Engineer: The target is a bacterial DUF493 domain-containing protein.

Target sequence: MTGKPTITYPCTWTFRIIGKNPSAIKNAVSTLIPNIDSYALKPGNTSKKGNYVSWHLTLIVLSEDQKNTYKQNLLNKSGIYFIL

Starting nanobody, numbered sequentially along the chain: EVQLLESGGGLVQPGGSLRLSCAASGRTSSIINDGWFRQAPGKGREFVATITRAGGLAYYGDSVKGRFTISRDNSKNTAYLQMNSLRAEDTAVYYCAALLDTGGNFVDPANYDYWGQGTQVTVSS

In silico complex, binder last:
């Protein structure tokens, strides 16, 4: 399909995770990805009123299926609102 | 623009070690991956290793996994390739490279935006 960016694998990918608070995001990520040496997780922006937080999860993804599976599994965790 | 300069190449006996350095300068804040490739005479550029700028996550080619270690010193804006247990087949010109493109395949040399001039590594008894 022309006109859409193509992601090719393996690649470095950063998910922007929006969630309830830092603990919810940290717990979701650590449960899903037990090896802490295989990802980086750092804070992003916070809403004006602190109603939600943004954190950035960077990891190496080996395939589109793996990337989509990470995204879906994170969205299923408590306190995760959406992922960009 | 980004400029890359390799150093640390040389002649070494089988089983020996070398450490290569890749000093980066210029507008380096856009780099996502630092990579190492090598090229033996008459061959294409073979992926050796990469390290992510975010989190220092490393990935290795199958032929060097377990023998080579990639690392970075952020304060010096320098990537390193520690090469241990060197073999004759490791003889090549080693190039460092910088990848700026999110979602780009980091084992494919065509996706790297900037390259150093190369440093020769020769493993010979």
């Amino acid at each position: 399909m022309t006109g859409k960016p193509t992601i090719t694998y393996p690649c470095t990918w950063t998910f922007r995770i929006i969630g309830k608070n830092p603990s919810a995001i940290k717990n979701a990520v650590s449960t899903l990805i037990p090896n802490i040496d295989s990802y980086a997780l750092k804070p992003g922006n916070t809403s004006k009123k602190g109603n939600y937080v943004s954190w950035h999860l960077t990891l190496i993804v080996l395939s589109e299926d793996q990337k989509n599976t990470y995204k879906q599994n994170l969205l299923n965790k408590s306190g995760i609102y959406f992922i960009l | 623009e980004v400029q890359l300069l390799e150093s640390g190449g040389g002649l070494v006996q089988p089983g020996g070690s070398l450490r290569l350095s890749c000093a980066a300068s210029g507008r380096t804040s856009s780099i996502i991956n630092d990579g190492w490739f090598r090229q033996a005479p008459g061959k294409g550029r073979e992926f050796v290793a990469t390290i992510t700028r975010a989190g220092g996550l490393a990935y290795y080619g199958d032929s060097v996994k377990g023998r080579f270690t990639i690392s970075r010193d952020n304060s010096k804006n320098t990537a390193y390739l520690q090469m241990n247990s060197l073999r004759a087949e490791d003889t090549a010109v080693y190039y460092c490279a910088a990848l700026l493109d999110t979602g780009g395949n980091f084992v494919d040399p065509a996706n790297y935006d900037y390259w150093g001039q190369g440093t020769q590594v020769t493993v010979s008894s």

Analyst: Every structure and every effect on binding discussed here is computed rather than measured.

Engineer: Should N105M/F106W in the binder's CDR3 be avoided?

Analyst: Yes, predicted binding drops sharply. In the starting binder, Asn105 hydrogen-bonds to the target's Thr8 and Tyr9. Binder Phe106 makes a backbone hydrogen bond with target Pro10 and rests against Pro10, Cys11 and Ile60. The variant has no reliable pose, so its contacts are unknown, and neither substitution can be blamed alone.

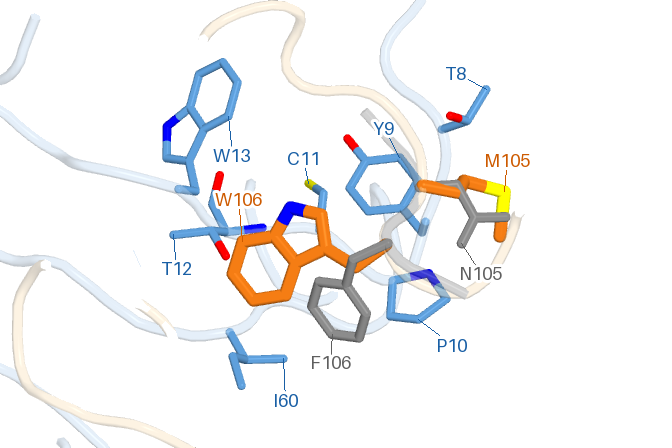
N105M/F106W is overlaid on the earlier pose near target Thr8, Tyr9, Pro10 and Ile60, with old side chains gray, new ones orange and target residues blue. Throughout, dashed lines are the polar contacts of just the one model drawn; a bond that most other predictions lack is treated as absent in the text.

Engineer: What does T102L/F106W do to the binder's affinity for the target?

Analyst: It lowers predicted affinity greatly. The binder's Thr102 originally lies against target Trp13, but this variant cannot be placed with confidence either. Both variants so far contain F106W, which suggests that tryptophan is too bulky for the space by target Pro10 and Ile60, though neither isolates it.

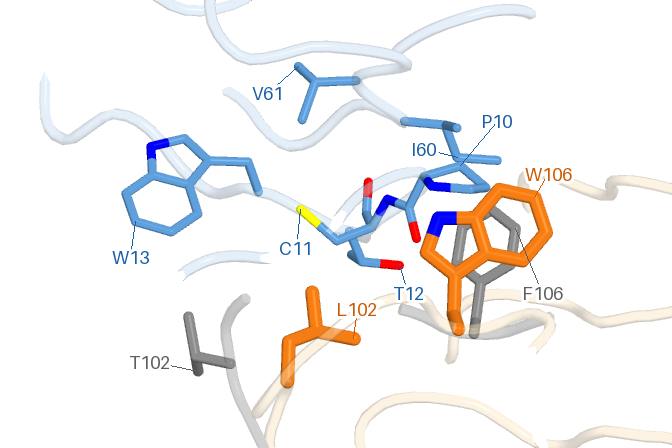
T102L/F106W is overlaid on the earlier pose beside target Pro10, Trp13 and Ile60.

Engineer: Does F106P alone retain, exceed or fall short of the starting design's binding?

Analyst: It falls far short in the prediction, and no dependable pose emerges. Proline removes the aromatic ring that meets target Pro10, Cys11 and Ile60. It also constrains the backbone and lacks an amide hydrogen, so both the packing and the hydrogen bond to Pro10 may suffer.

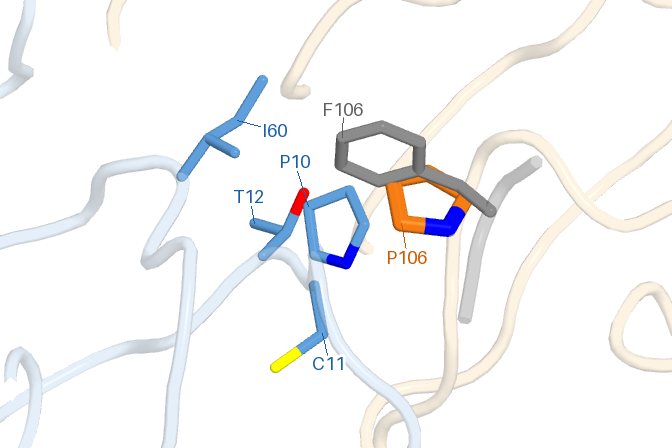
F106P is shown with target Pro10, Cys11, Thr12 and Ile60.

Engineer: Should A54I/A58P in CDR2 be avoided?

Analyst: No, it boosts predicted binding and becomes the running best. Binder Ile54 sits against target Thr58, as alanine did, and binder position 58 only grazes target Ile60 before and after. Isoleucine may cover the threonine more fully, or proline may stiffen the binder's backbone, but the unchanged contacts don't settle it.

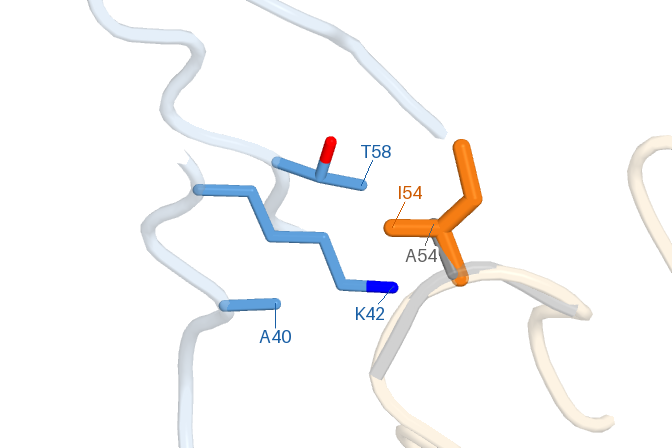
A54I is shown with target Ala40, Lys42 and Thr58.

Engineer: With those carried forward, what does I54F/L57A do to affinity?

Analyst: It lowers modelled affinity substantially. Binder Phe54 reaches beyond target Thr58 to Ser38, Tyr39 and Ala40. Binder Ala57 keeps leucine's contacts with target Ser38 and Ile60 but gives up Tyr39 and Leu59. The binder's Thr52 also leaves target Thr12, and its Tyr59 leaves target Ile60. A new backbone hydrogen bond from binder Gly103 to target Thr12 apparently cannot make up for the disturbed packing.

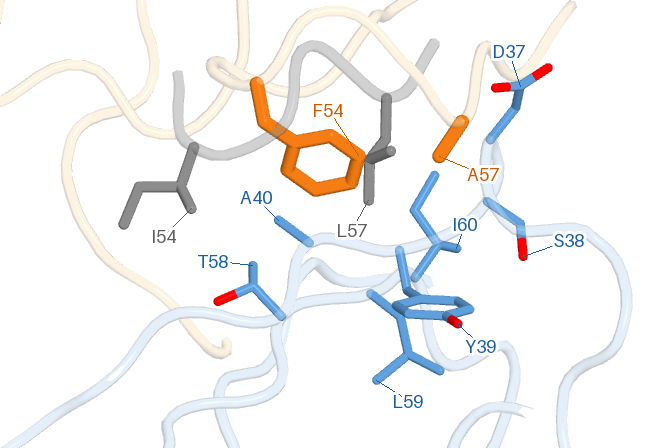
I54F/L57A is shown with target Ser38, Tyr39, Ala40, Thr58 and Ile60.

Engineer: How does I54N/F106R compare with the running best?

Analyst: Its computed binding falls far short, with no trustworthy pose. The binder trades hydrophobic side chains for a polar one beside target Thr58 and a charged one beside target Pro10 and Ile60. Burying such groups is plausibly costly, although their effects can't be separated here.

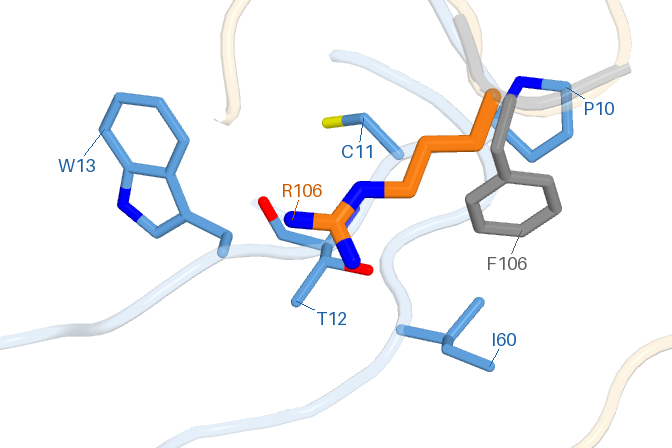
F106R is overlaid on the earlier pose near target Pro10, Cys11 and Ile60.

Engineer: Should Y59F/T102G be avoided?

Analyst: Not necessarily; it's predicted to be neutral, and the running best stays. Binder Phe59 meets target Pro10, Ile60 and Leu62 just as tyrosine does, so the hydroxyl looks dispensable. Binder Gly102 loses threonine's contact with target Trp13, while the binder's Ile32 and Leu57 part from target Thr12 and Ile60, respectively. Those contacts may contribute little, or their loss may be offset.

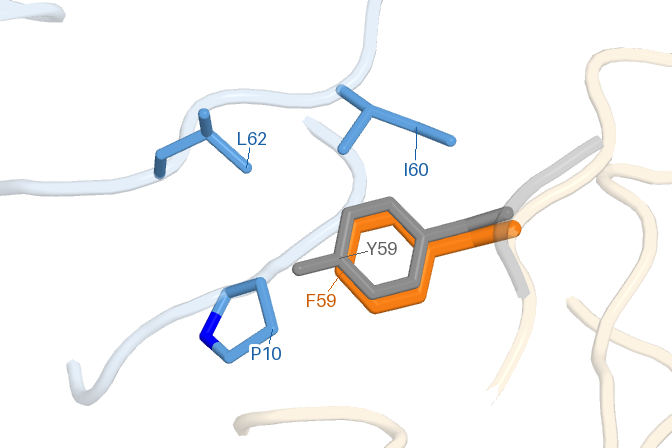
Y59F is shown with target Pro10, Ile60 and Leu62.

Engineer: What does G104N in CDR3 do to affinity?

Analyst: It raises predicted affinity and joins the running best. Like glycine, binder Asn104 only brushes target Thr8, Pro10 and Cys11. Its neighbors, however, gain backbone-to-backbone hydrogen bonds, Gly103 with target Thr12 and Asn105 with target Thr8. Meanwhile binder Leu57 loses target Ile60, and binder Thr102 loses target Trp13. The benefit seems indirect: replacing a flexible glycine may favor a loop shape that pairs with the target's backbone.

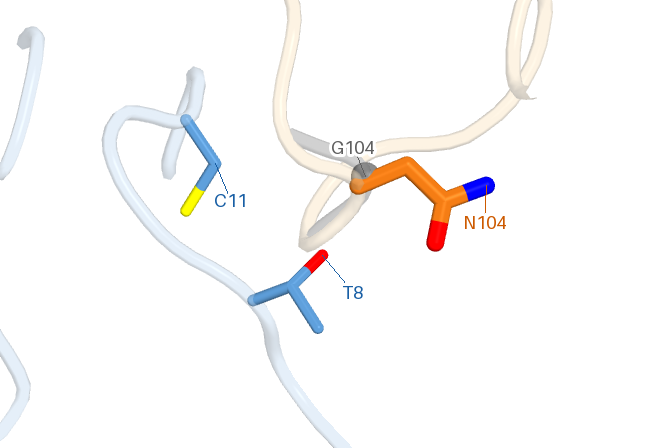
G104N is shown with target Thr8 and Cys11.

Engineer: Does Y59R/G103L retain, exceed or fall short of that new running best's binding?

Analyst: It is predicted to fall far short, and its placement is uncertain. Binder Tyr59 normally covers target Pro10, Ile60 and Leu62, a nonpolar patch unlikely to suit arginine. Binder Gly103 bonds to the backbone of target Thr8 and Thr12, a close approach that leucine might obstruct. Either substitution could be responsible.

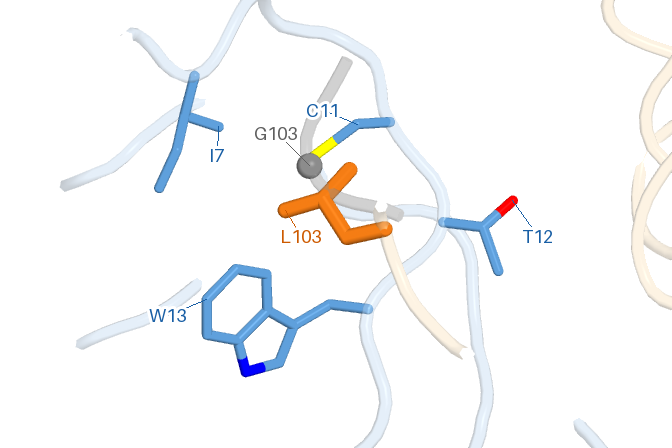
G103L is shown with target Ile7, Cys11, Thr12 and Trp13.

Engineer: Should L57I be avoided?

Analyst: Not necessarily; expected binding is about the same, so leucine stays. Binder Leu57 touches target Ser38, Tyr39 and Leu59, while isoleucine keeps Ser38 and Tyr39 and exchanges Leu59 for Ile60. This surface seems to accept either shape of a medium-sized aliphatic side chain.

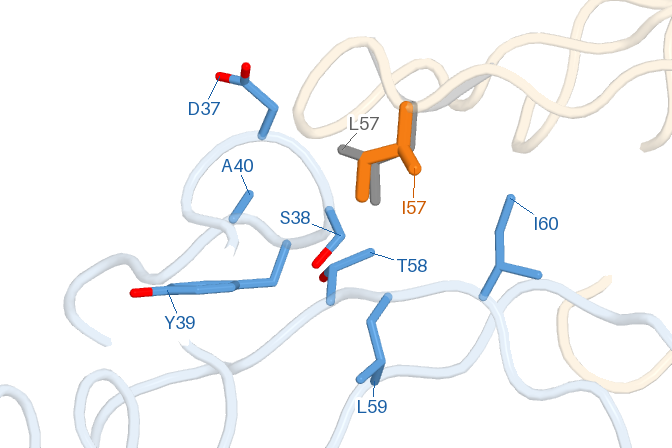
L57I is shown with target Ser38, Tyr39, Leu59 and Ile60.

Engineer: What happens to affinity with I54F/N111E?

Analyst: Predicted affinity drops steeply. Binder Phe54 adds target Ala40 and Lys42 to its Thr58 contact, but binder Thr52 loses target Ile60 and binder Tyr59 loses target Pro10. In CDR3, position 111 only skims target Thr8 with either residue. Both Phe54 variants lose neighboring contacts, suggesting that the ring displaces CDR2, though the new charge could also matter here.

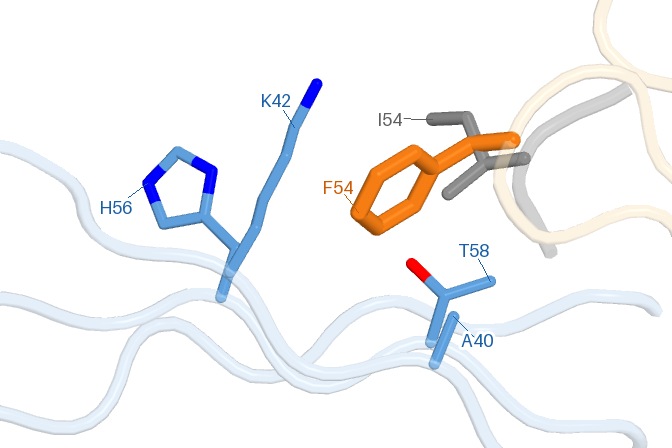
I54F is shown with target Ala40, Lys42, His56 and Thr58.

Engineer: Where does I32L/N33V/I54M stand against the running best?

Analyst: It falls far short in modelled binding and yields no credible pose. In the running best's CDR1, Ile32 leans on target Thr12 and Asn33 hydrogen-bonds to it. Valine's side chain cannot make such a bond, which is one possible cause. The reshaped side chain at binder position 32, or a flexible methionine beside target Thr58, may contribute too.

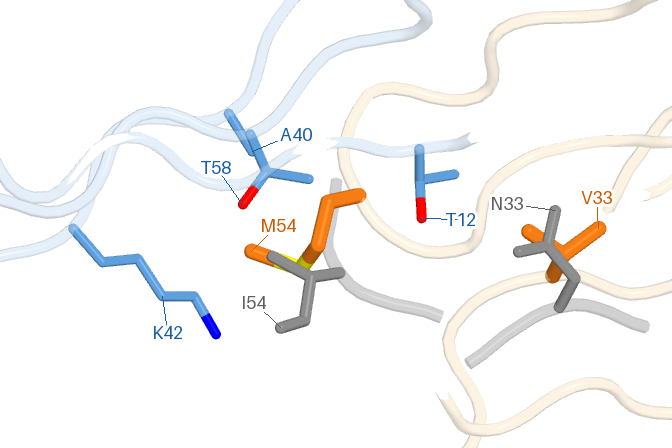
N33V/I54M is shown with target Thr12, Ala40, Lys42 and Thr58.

Engineer: Should L57D be avoided?

Analyst: Yes, computed binding drops heavily. Binder Asp57 touches target Ser38 and Ile60 but loses leucine's contacts with Tyr39 and Leu59. Binder Tyr59 also comes away from target Ile60, although binder Thr102 gains target Thr12. Since isoleucine is tolerated without touching target Leu59, the likelier problem is a short, charged side chain where hydrophobic packing is preferred.

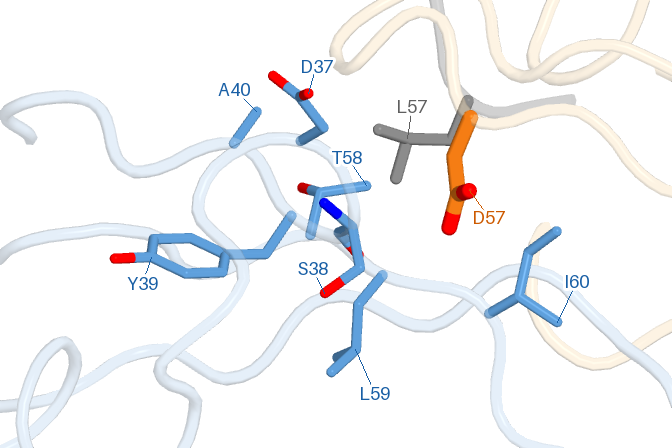
L57D is shown with target Asp37, Ser38, Tyr39, Leu59 and Ile60.

Engineer: What does G103Q/N111H do to affinity?

Analyst: It lowers predicted affinity by a wide margin. Binder Gln103 loses glycine's backbone bonds to target Thr8 and Thr12 and finds no lasting contact, while binder His111 remains marginal beside Thr8. Binder Asn105 exchanges its backbone bonds to target Thr8 for a side-chain bond, binder Asn104 settles against target Cys11, and binder Ile32 leaves target Thr12. Disrupted backbone pairing is the likely cause, though G103Q isn't isolated.

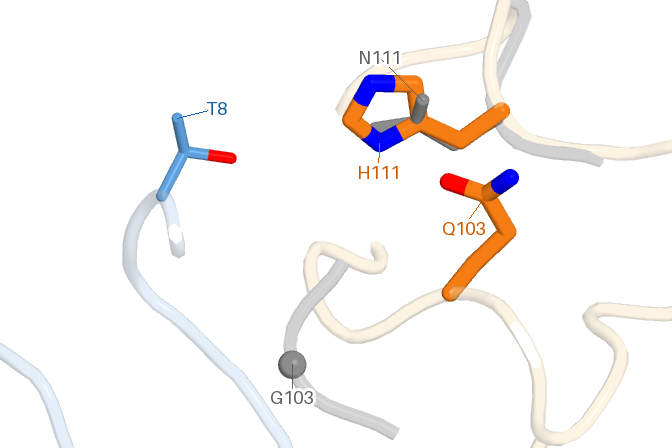
G103Q/N111H is shown near target Thr8, with the old binder overlaid on the new pose.

Engineer: Does L57F/F106I retain, exceed or fall short of the running best's binding?

Analyst: It falls far short, by prediction. Binder Phe57 keeps target Ser38 and Tyr39, adds Asp37 and Ala40, and loses Leu59. Binder Ile106 preserves the backbone bond to target Pro10 and all of phenylalanine's packing partners. The contacts don't explain so large a loss.

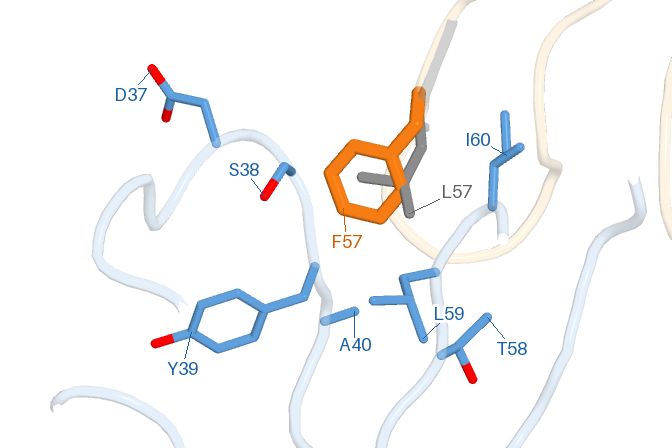
L57F is shown with target Asp37, Ser38, Tyr39, Ala40 and Leu59.

Engineer: Should I32V/T102E/N104V be avoided?

Analyst: No, it improves predicted binding and becomes the running best. Where binder Thr102 scarcely reaches target Thr12, Glu102 lies along target Thr12, Trp13 and Thr14 and hydrogen-bonds to both the backbone and side chain of Thr14. Binder Val32 still meets target Thr12, and binder Val104 stays at the fringe of target Thr8, Pro10 and Cys11. Glutamate's reach and hydrogen-bond acceptors offer a plausible explanation, but the gain belongs to the three substitutions together.

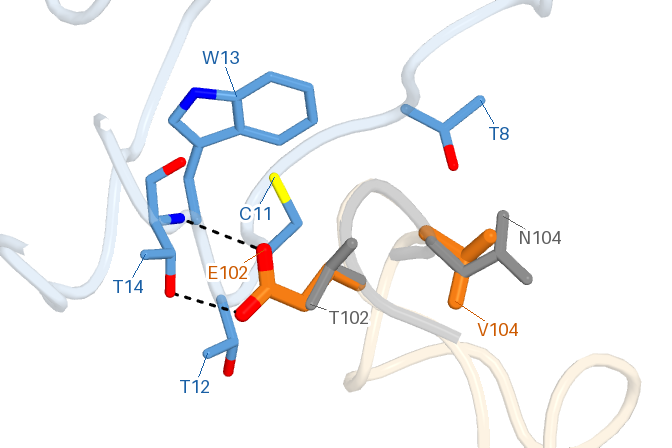
T102E/N104V is shown with target Thr8, Cys11, Thr12, Trp13 and Thr14.

Engineer: Which design is best overall?

Analyst: The one carrying I32V/A54I/A58P/T102E/G104V. Its predicted binding is far better than the starting design's, and its interface is modelled with confidence.

Final sequence: EVQLLESGGGLVQPGGSLRLSCAASGRTSSIVNDGWFRQAPGKGREFVATITRIGGLPYYGDSVKGRFTISRDNSKNTAYLQMNSLRAEDTAVYYCAALLDEGVNFVDPANYDYWGQGTQVTVSS

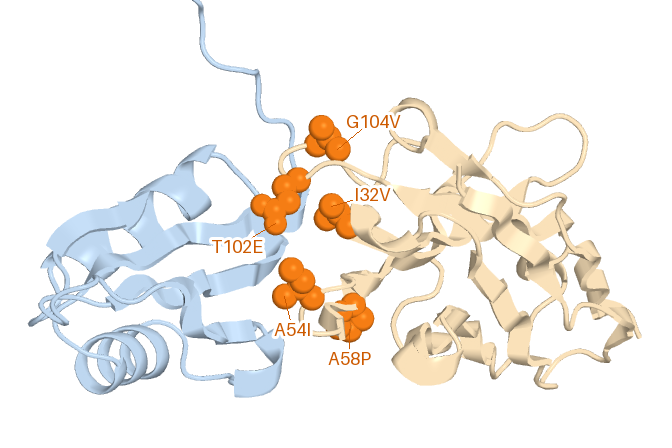
The final complex shows the target in pale blue and the binder in pale orange, with side chains that differ from the start as orange spheres.

Engineer: What does this target want from a binder?

Analyst: The predictions favor a CDR3 whose Gly103, Asn105 and Phe106 pair with the target's backbone across Thr8, Pro10 and Thr12. The binder's Phe106 ring fits against target Pro10, Cys11 and Ile60, with binder Val107 also on Pro10. The favored loop has asparagine or valine in place of glycine at 104, and a glutamate at 102 that reaches target Thr14.

In CDR1, they favor keeping Asn33's hydrogen bond to target Thr12, with isoleucine or valine at binder position 32. In CDR2, they favor Thr52 against target Thr12 and Ile60, Ile54 on target Thr58 together with binder Pro58, leucine or isoleucine at 57 beside target Ser38 and Tyr39, and an aromatic ring at 59 over target Pro10, Ile60 and Leu62.

They argue most directly against proline at binder position 106 and aspartate at 57. From combined substitutions only, they also disfavor the other replacements tried for binder Phe106, larger residues at 103, phenylalanine at 54 or 57, alanine at 57 and arginine at 59.